Antibody Fv variants against acyl carrier protein

The binder covered a largely helical face of acyl carrier protein, where an aspartate-bearing loop and the start of a helix lie beside a hydrophobic patch between helices. All structures and binding effects here are model predictions, and experiments might show something different.

Target sequence: MSAAEIKDKVYDIIVSKMGVNKDQIKPESKFADDLGADSLDTVELIMELENEFGVQIPDEDAEKIGTVQQAIDYIVNKKVS

Starting Fv: VH: QVQLVQSGAEVKKPGASVKVSCKASGYTFTDSKIHWVRQAPGQGLEWMGRIKAKNGSTKYAPRLQDRVTMTRDTSTSTVYMELSSLRSEDTAVYYCARGLTGPSSSMDVWGQGTTVTVSS VL: DVVMTQSPLSLPVTLGQPASISCKSSQSFYLFGIESSVNWFQQRPGQSPRRLIYKNSNRASGVPDRFSGSGSGTDFTLKISRVEAEDVGVYYCMQLQPSQATFGQGTRLEIK

The predicted pose of the binder on its target:
Amino acid sequence: MSAAEIKDKVYDIIVSKMGVNKDQIKPESKFADDLGADSLDTVELIMELENEFGVQIPDEDAEKIGTVQQAIDYIVNKKVS
Amino acid sequence: QVQLVQSGAEVKKPGASVKVSCKASGYTFTDSKIHWVRQAPGQGLEWMGRIKAKNGSTKYAPRLQDRVTMTRDTSTSTVYMELSSLRSEDTAVYYCARGLTGPSSSMDVWGQGTTVTVSS
Amino acid sequence: DVVMTQSPLSLPVTLGQPASISCKSSQSFYLFGIESSVNWFQQRPGQSPRRLIYKNSNRASGVPDRFSGSGSGTDFTLKISRVEAEDVGVYYCMQLQPSQATFGQGTRLEIK
């Protein structure tokens, strides 16, 4: 799966879980401040990312992710390793 | 003026269901999440769940998830909360409360409350 | 399950004196830049709750500056610098957690 395909699927998950329009999403978008995610959204978001990409995102790694691009980069790195 | 106006008081028997409405006005309804919070007489606040107005996505309190259903109607800007298999301990005031997107938005506007009395 | 523990549960205060309410969460959360921050609500007798503080320390619009919130992690505090008669009511902390929102038990503030 290419980085571009990962990006597109991550955007689709954000649209589905956050209820934003896809054109509102930028690489620098912050989940909390720009996309309006709250704590109730986080488990569903993490689980959907894990299921879609076949990766694990433990709490210690998720603590370091704040933007859409950081989430994409994490998944790209996990898929390569 | 941002407002949440709830349906009127209900008296129910154990085993029945109740459906409470919450009509939003004064803002773009689909930008919001609606929380439901109840308060038994003399008791504190208990969160029941939340529905997103745009897509109808719900999250329910684990204690209530098998009895509560939340729906919305975007054409009337109205959210509904239905609680089934009522018991006397479900007697409470039921509030809806708005959350917008963004960090400042959780439960910033509350409805007037709907009293539900469950008695035999 | 997440538990939010408030203390004290009953708070008699002399007019003009400060008041302080503690809220302790059984868990903390900070994932994807999203934190389970504490919100504070006031419920005056016979009224719906009103939001006072969001995200631990931000005063909601229209809330007097004698109200302030502080804290992080699992320990949070609401302070009223000088209690007025209109401050009578029950105060709740609340935290949004991944599984549910949880309110504290409430602190009843009364003028003695």
């Amino acid at each position: 799966m290419s980085a571009a395909e990962i990006k597109d699927k991550v955007y689709d998950i954000i649209v589905s879980k956050m209820g934003v329009n896809k054109d509102q999403i930028k690489p620098e978008s912050k989940f909390a401040d720009d996309l309006g995610a709250d704590s109730l959204d986080t488990v569903e978001l993490i689980m959907e990312l894990e299921n879609e990409f076949g990766v694990q995102i433990p709490d210690e790694d998720a603590e370091k992710i704040g933007t859409v691009q950081q989430a994409i980069d994490y998944i790209v790195n996990k898929k390569v390793s | 003026q941002v407002q949440l106006v709830q349906s009127g008081a209900e008296v129910k028997k154990p085993g029945a269901s109740v459906k409470v409405s919450c009509k939003a006005s004064g803002y773009t309804f689909t930008d919001s999440k609606i929380h439901w919070v109840r308060q038994a007489p003399g008791q504190g606040l208990e969160w029941m769940g939340r529905i997103k107005a745009k897509n109808g996505s719900t999250k329910y309190a684990p204690r209530l998830q098998d009895r509560v259903t939340m729906t919305r109607d975007t054409s009337t800007s109205t959210v509904y909360m239905e609680l089934s298999s009522l018991r006397s301990e479900d007697t409470a005031v039921y509030y809806c409360a708005r959350g917008l997107t963004g960090p400042s938005s959780s439960m910033d506007v509350w409805g007037q409350g709907t009293t539900v009395t469950v008695s035999s | 399950d997440v538990v939010m523990t408030q203390s004290p549960l009953s708070l008699p205060v002399t007019l003009g004196q400060p008041a302080s309410i503690s809220c302790k969460s059984s868990q903390s959360f900070y994932l994807f830049g999203i934190e389970s921050s504490v919100n504070w609500f006031q419920q005056r007798p016979g009224q719906s709750p009103r939001r006072l503080i969001y995200k631990n320390s931000n005063r909601a619009s229209g809330v007097p500056d004698r109200f302030s919130g502080s804290g992080s992690g699992t320990d949070f505090t609401l302070k009223i610098s000088r209690v007025e008669a209109e401050d009578v009511g029950v105060y709740y902390c609340m935290q949004l957690q991944p599984s549910q929102a949880t309110f504290g038990q409430g602190t009843r503030l009364e003028i003695k």

Binder residues are labelled HC (heavy chain) or LC (light chain). Numbering runs sequentially along each chain and follows no antibody scheme. Each round was built on the current lead, initially the starting Fv.

Round 1. LC K55R/P98Y changed a CDR-L2 lysine with no lasting target contact and a CDR-L3 proline that rested against target V43. The model suggested that the pair greatly hindered recognition of the target. No reliable bound arrangement emerged. Tyrosine may have been too bulky for the proline's place, but its effect was not isolated.

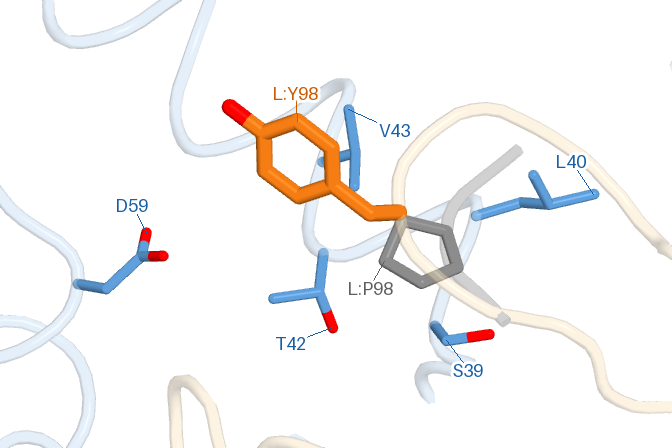
LC P98Y near target S39, L40 and V43, with the old side chain gray, the new one orange and target residues blue. Dashes in these pictures mark polar contacts in a single prediction; a bond that most other predictions lack is treated as absent in the text.

Round 2. LC F29Y/P98A added a hydroxyl to the CDR-L1 ring lying against target S39 and T42, and replaced the proline on target V43. Relative to the current lead, this variant was predicted to bind worse. Its placement was uncertain, leaving a crowded hydroxyl and a loosened CDR-L3 both plausible.

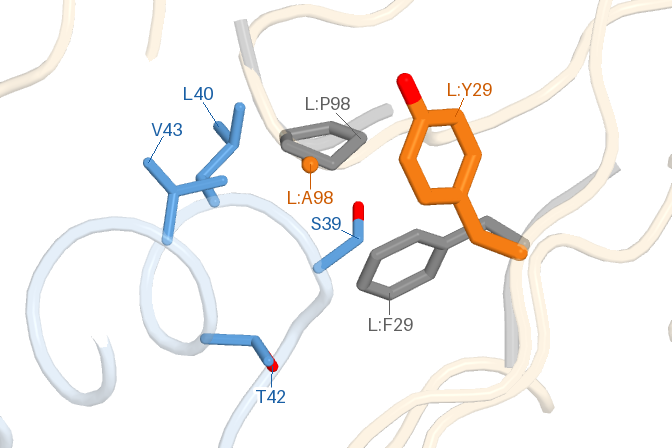
LC F29Y/P98A beside target S39, L40, T42 and V43.

Round 3. HC K52N/K54G replaced two CDR-H2 lysines. HC K52 had formed a salt bridge with target D41 and a hydrogen bond to the target K17 backbone, while HC K54 had bonded to the target G19 backbone. The pair weakened the predicted association. No dependable complex was obtained, but losing positive charge beside an acidic surface was a likely cause.

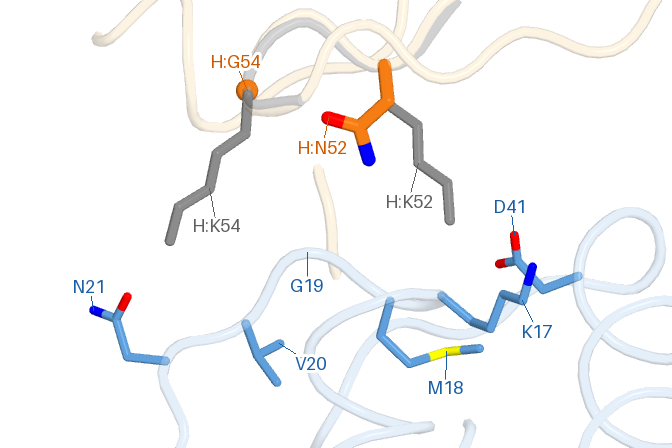
HC K52N/K54G laid onto the lead's pose, near target K17, G19 and D41.

Round 4. HC K33H/LC L96Q altered both chains. HC K33, in CDR-H1, had paired with target D38 and D41 and bonded to the target G36 backbone. LC L96, in CDR-L3, had touched target D38 and L40, its backbone bonding to target S39. Modelled recognition fell sharply, and the variant could not be placed reliably. A mostly neutral histidine would replace those salt bridges poorly, though the polar glutamine could also have contributed.

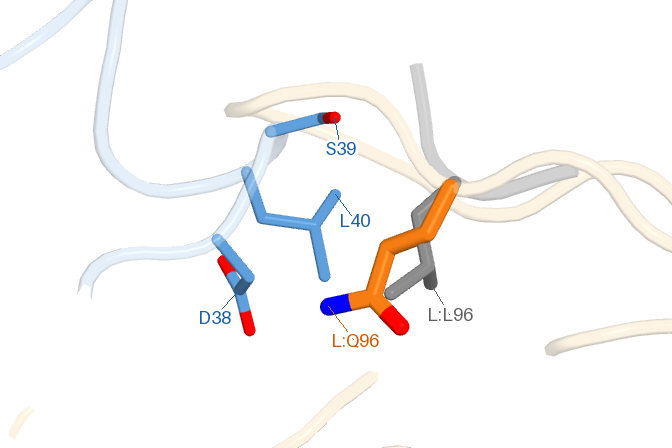
LC L96Q superimposed on the lead's pose, with target D38, S39 and L40.

Round 5. HC R50W/LC F32H exchanged a CDR-H2 arginine salt-bridged to target D41 and a CDR-L1 phenylalanine nestled among target F31, L45, I46, L49, A62 and I65. The variant was predicted to bind worse than the current lead. Its contacts were unresolved, and either the lost charge or the more polar ring might have been responsible.

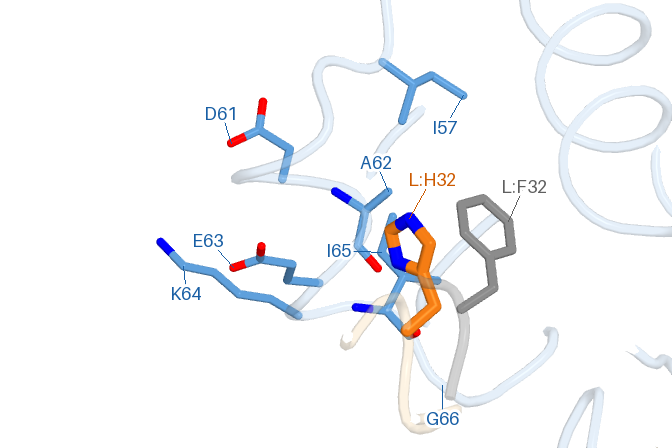
LC F32H laid onto the lead's pose, near target A62, E63 and I65.

Round 6. HC R50W alone replaced the arginine that paired with target D41. It weakened the computed association, with no trustworthy bound geometry. The mutation was therefore unfavorable without LC F32H, probably because tryptophan brought bulk and no charge to an acidic site.

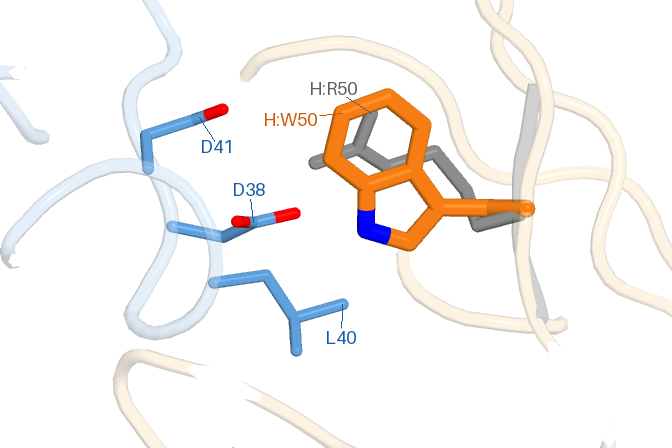
HC R50W overlaid on the lead's pose, beside target D38, L40 and D41.

Round 7. LC Y30D/P98A changed a CDR-L1 tyrosine that grazed target E63, together with the proline on target V43. The model indicated much poorer recognition and settled on no clear complex. The drop exceeded that of round 2, which shared LC P98A, suggesting that the aspartate was repelled by target E63.

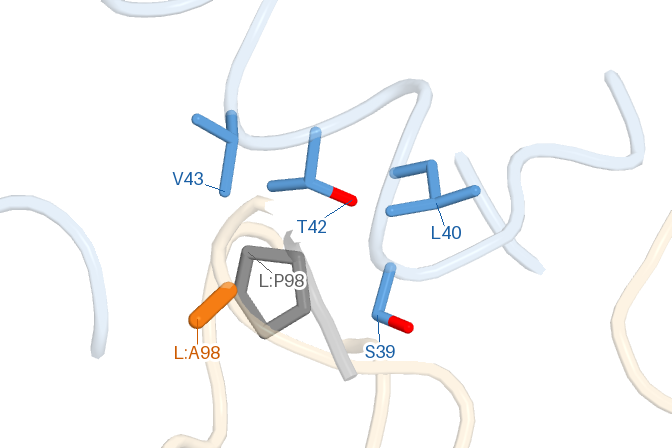
LC P98A with target S39, L40, T42 and V43.

Round 8. LC F32N put a small amide in place of the ring that filled the hydrophobic patch around target F31, L45, I46 and I65. Predicted binding was far worse than for the current lead. New contacts could not be assigned, but asparagine presumably left the patch underfilled and was costly to remove from water.

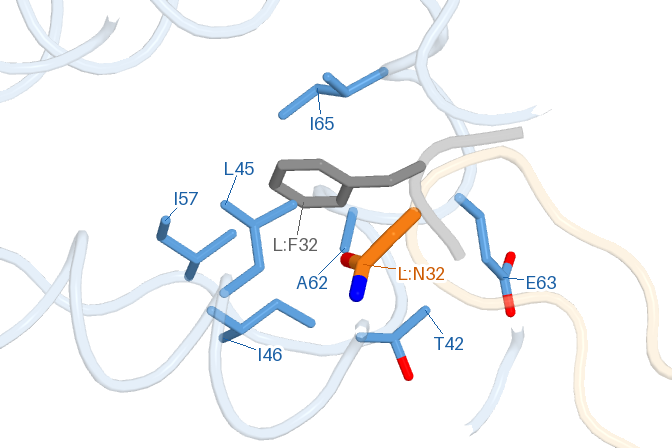
LC F32N laid onto the lead's pose, among target T42, L45, I46 and I65.

Round 9. LC F32L replaced the same ring, at a position whose backbone bonded to those of target A62 and I65. It strengthened the predicted association and became the current lead. Leucine retained packing against target F31, L45, I46 and I65 and added T42, while giving up the packing on L49 and A62 and the bond to I65. Neighboring LC L31 traded target A62 for T42. An aliphatic side chain apparently suited the patch, although these contacts did not clearly explain its advantage.

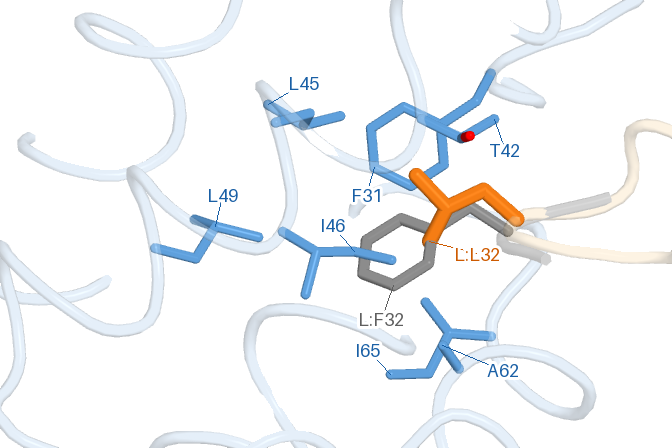
LC F32L among target F31, T42, L45, I46 and I65.

Round 10. HC N55T changed a CDR-H2 asparagine in marginal contact with target S16. The model suggested essentially no effect on recognition, and the mutation was not kept. Threonine only brushed target S16 and G19, consistent with a rim position that accepted either small polar residue.

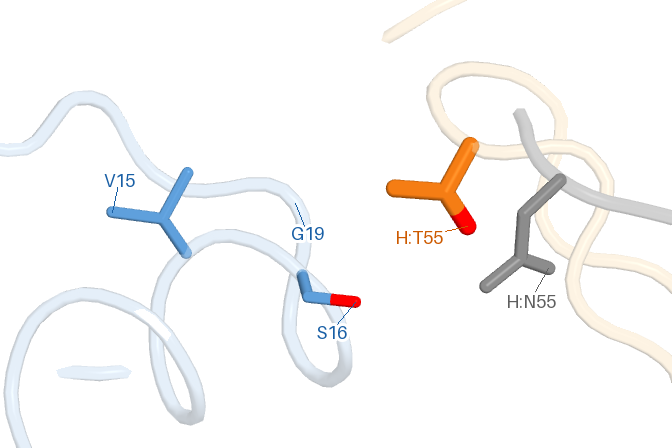
HC N55T near target V15, S16 and G19.

Round 11. LC Y30K replaced the tyrosine, which in the current lead lay against target E63. The variant was expected to bind better and was carried forward. Lysine made only glancing contact with target E63 and showed no salt bridge. Longer-range attraction to the acidic surface was a plausible reason, and would also fit the aspartate result in round 7.

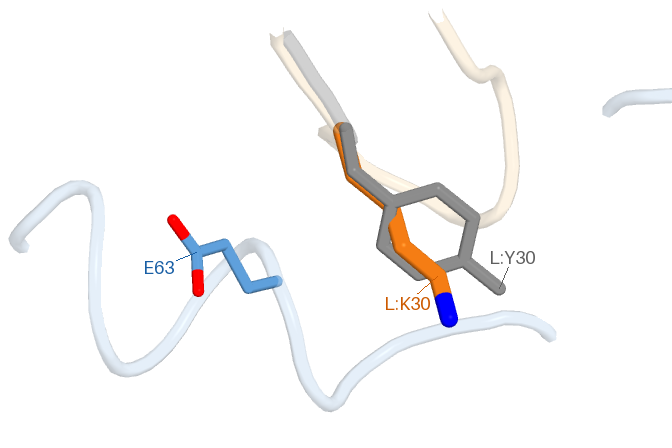
LC Y30K beside target E63.

Round 12. HC K52H/T101I changed the lysine that engaged target D41 and the K17 backbone, plus a CDR-H3 threonine that skimmed target L35 and G36. The pair weakened the modelled association. Isoleucine settled against target G36, while histidine offered just a hydrogen bond to target D41. As in round 3, the lost lysine charge was a likely but unisolated cause.

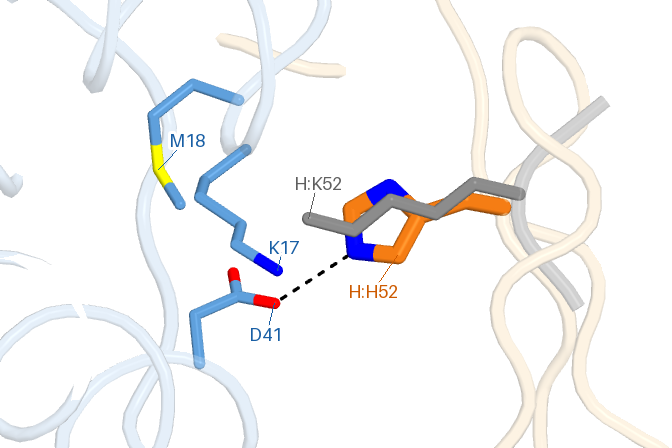
HC K52H with target K17, M18 and D41.

Round 13. LC L96V/P98L altered the CDR-L3 residues resting on target D38 and V43, respectively. The model suggested that this hindered recognition. Valine kept the backbone bond to target S39 but touched L40 instead of D38. The new leucine still met target V43, and LC L31 shifted from target T42 back to A62. Altered loop shape may have disturbed how the light chain sat.

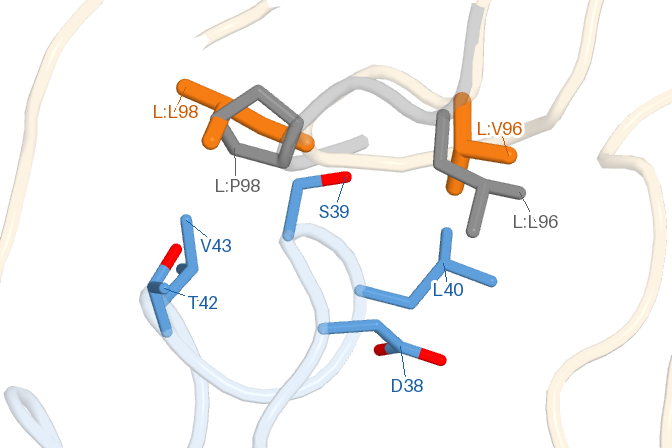
LC L96V/P98L beside target D38, S39, L40 and V43.

Round 14. HC T101N/LC G33H changed the threonine near target L35 and G36 and a CDR-L1 glycine whose backbone bonded to that of target I65. The variant was predicted to bind better and became the current lead. Histidine lay across target K64, I65 and G66 and hydrogen-bonded to the K64 backbone. Asparagine pressed against target G36, HC G102 gained a backbone bond to that glycine, and HC R50 reached target L40. Broader coverage probably helped, though neither mutation could be credited alone.

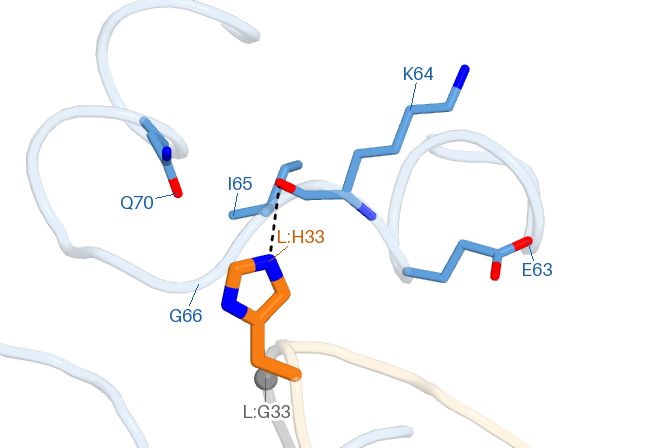
LC G33H near target K64, I65, G66 and Q70.

Round 15. LC L32I/P98M swapped the leucine in the hydrophobic patch for its isomer and the proline on target V43 for methionine. The computed association weakened severely, leaving no credible bound structure. Branching close to the backbone may have fitted the patch badly, or CDR-L3 may have needed proline's rigidity.

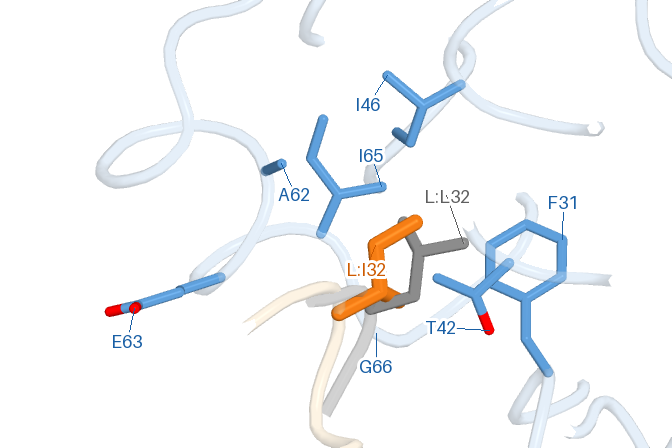
LC L32I among target F31, T42, I46 and I65.

Round 16. LC L32F restored phenylalanine where leucine contacted target F31, T42, L45, I46 and I65. Predicted recognition was about unchanged, so leucine stayed. The ring kept those contacts and added target A62, while LC H33 lost its packing against target K64. The leucine advantage of round 9 thus seemed to depend on the surrounding sequence.

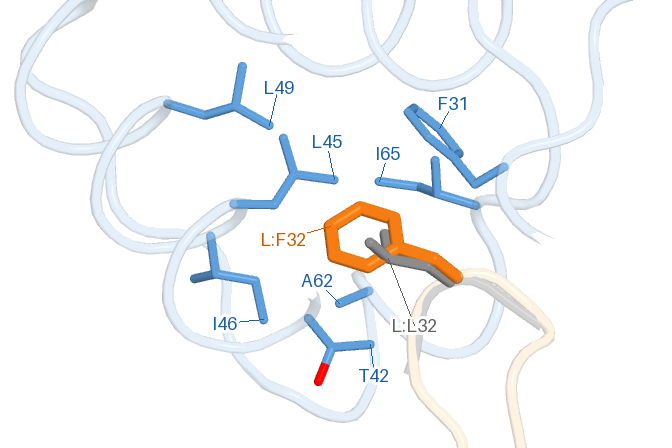
LC L32F among target F31, L45, I46, A62 and I65.

Round 17. LC P98M/S99D replaced the proline on target V43 and the adjacent serine, which lightly touched target L40. Modelled binding was far worse than for the current lead. Both new residues kept those contacts. LC L96 gained target L40, the LC Q97 backbone bonded to target S39, and LC L31 lost target T42. These shifts did not explain so large a drop, which might have reflected added negative charge or the missing proline.

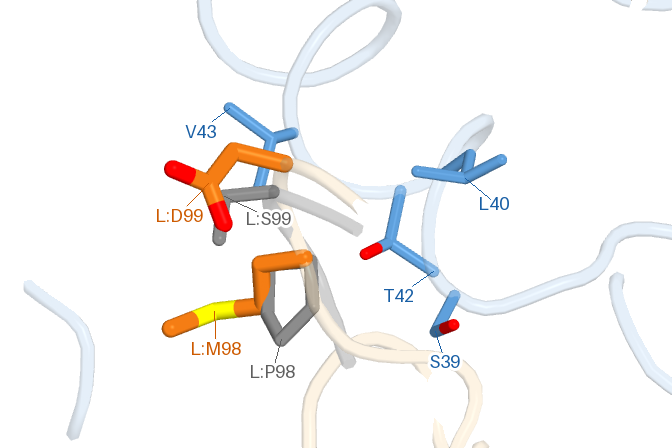
LC P98M/S99D beside target S39, L40, T42 and V43.

Round 18. HC R50K/LC H33L changed the arginine that now bridged target D38 and D41 and touched L40, and the histidine spanning target K64 to G66. The pair greatly weakened the predicted association. Lysine held target D41 and L40 but lost D38. Leucine still touched target K64 and G66, but lost I65 and the hydrogen bond. Arginine's broad charged group, histidine's polar ring, or both probably mattered.

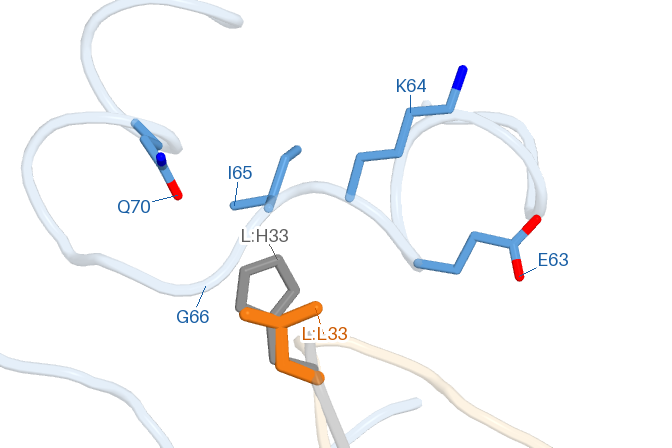
LC H33L near target K64, I65 and G66.

The best design overall was the round 14 variant, carrying HC T101N and LC Y30K/F32L/G33H. It was predicted to bind far better than the starting Fv, and its interface was modelled with confidence.

Final Fv: VH: QVQLVQSGAEVKKPGASVKVSCKASGYTFTDSKIHWVRQAPGQGLEWMGRIKAKNGSTKYAPRLQDRVTMTRDTSTSTVYMELSSLRSEDTAVYYCARGLNGPSSSMDVWGQGTTVTVSS VL: DVVMTQSPLSLPVTLGQPASISCKSSQSFKLLHIESSVNWFQQRPGQSPRRLIYKNSNRASGVPDRFSGSGSGTDFTLKISRVEAEDVGVYYCMQLQPSQATFGQGTRLEIK

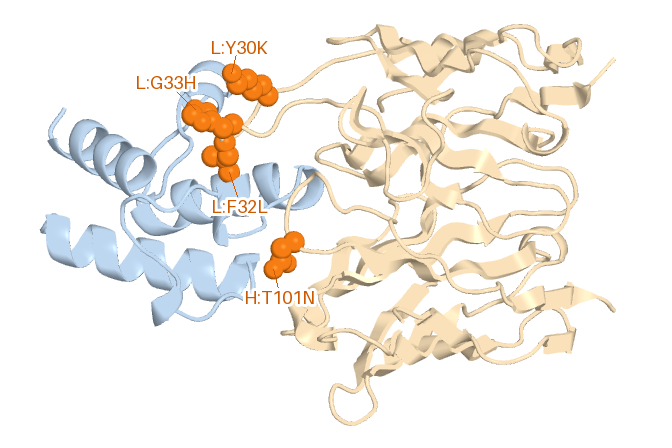
The whole final complex, with the target pale blue, the binder pale orange and side chains that differ from the start as orange spheres.

The predictions favor a binder that meets the target's acidic site with positive charge and its hydrophobic patch with nonpolar bulk. HC K33, R50 and K52 supplied the charge around target D38 and D41, and every variant that replaced one fared worse in the model, although only HC R50W was tried alone. For the patch, the predictions favor leucine or phenylalanine at LC 32, flanked by the nonpolar LC L31 and I34.

Around that core, they favor lysine at LC 30 near target E63, and the combination of LC H33 against target K64 to G66 with HC N101 against target G36. They also favor keeping LC L96 and P98 beside target D38 to V43, with the caution that both were only ever changed alongside other residues. They argue against removing the heavy chain's positive charges, placing a small polar residue at LC 32 and, less certainly, adding aspartate at LC 30 or LC 99.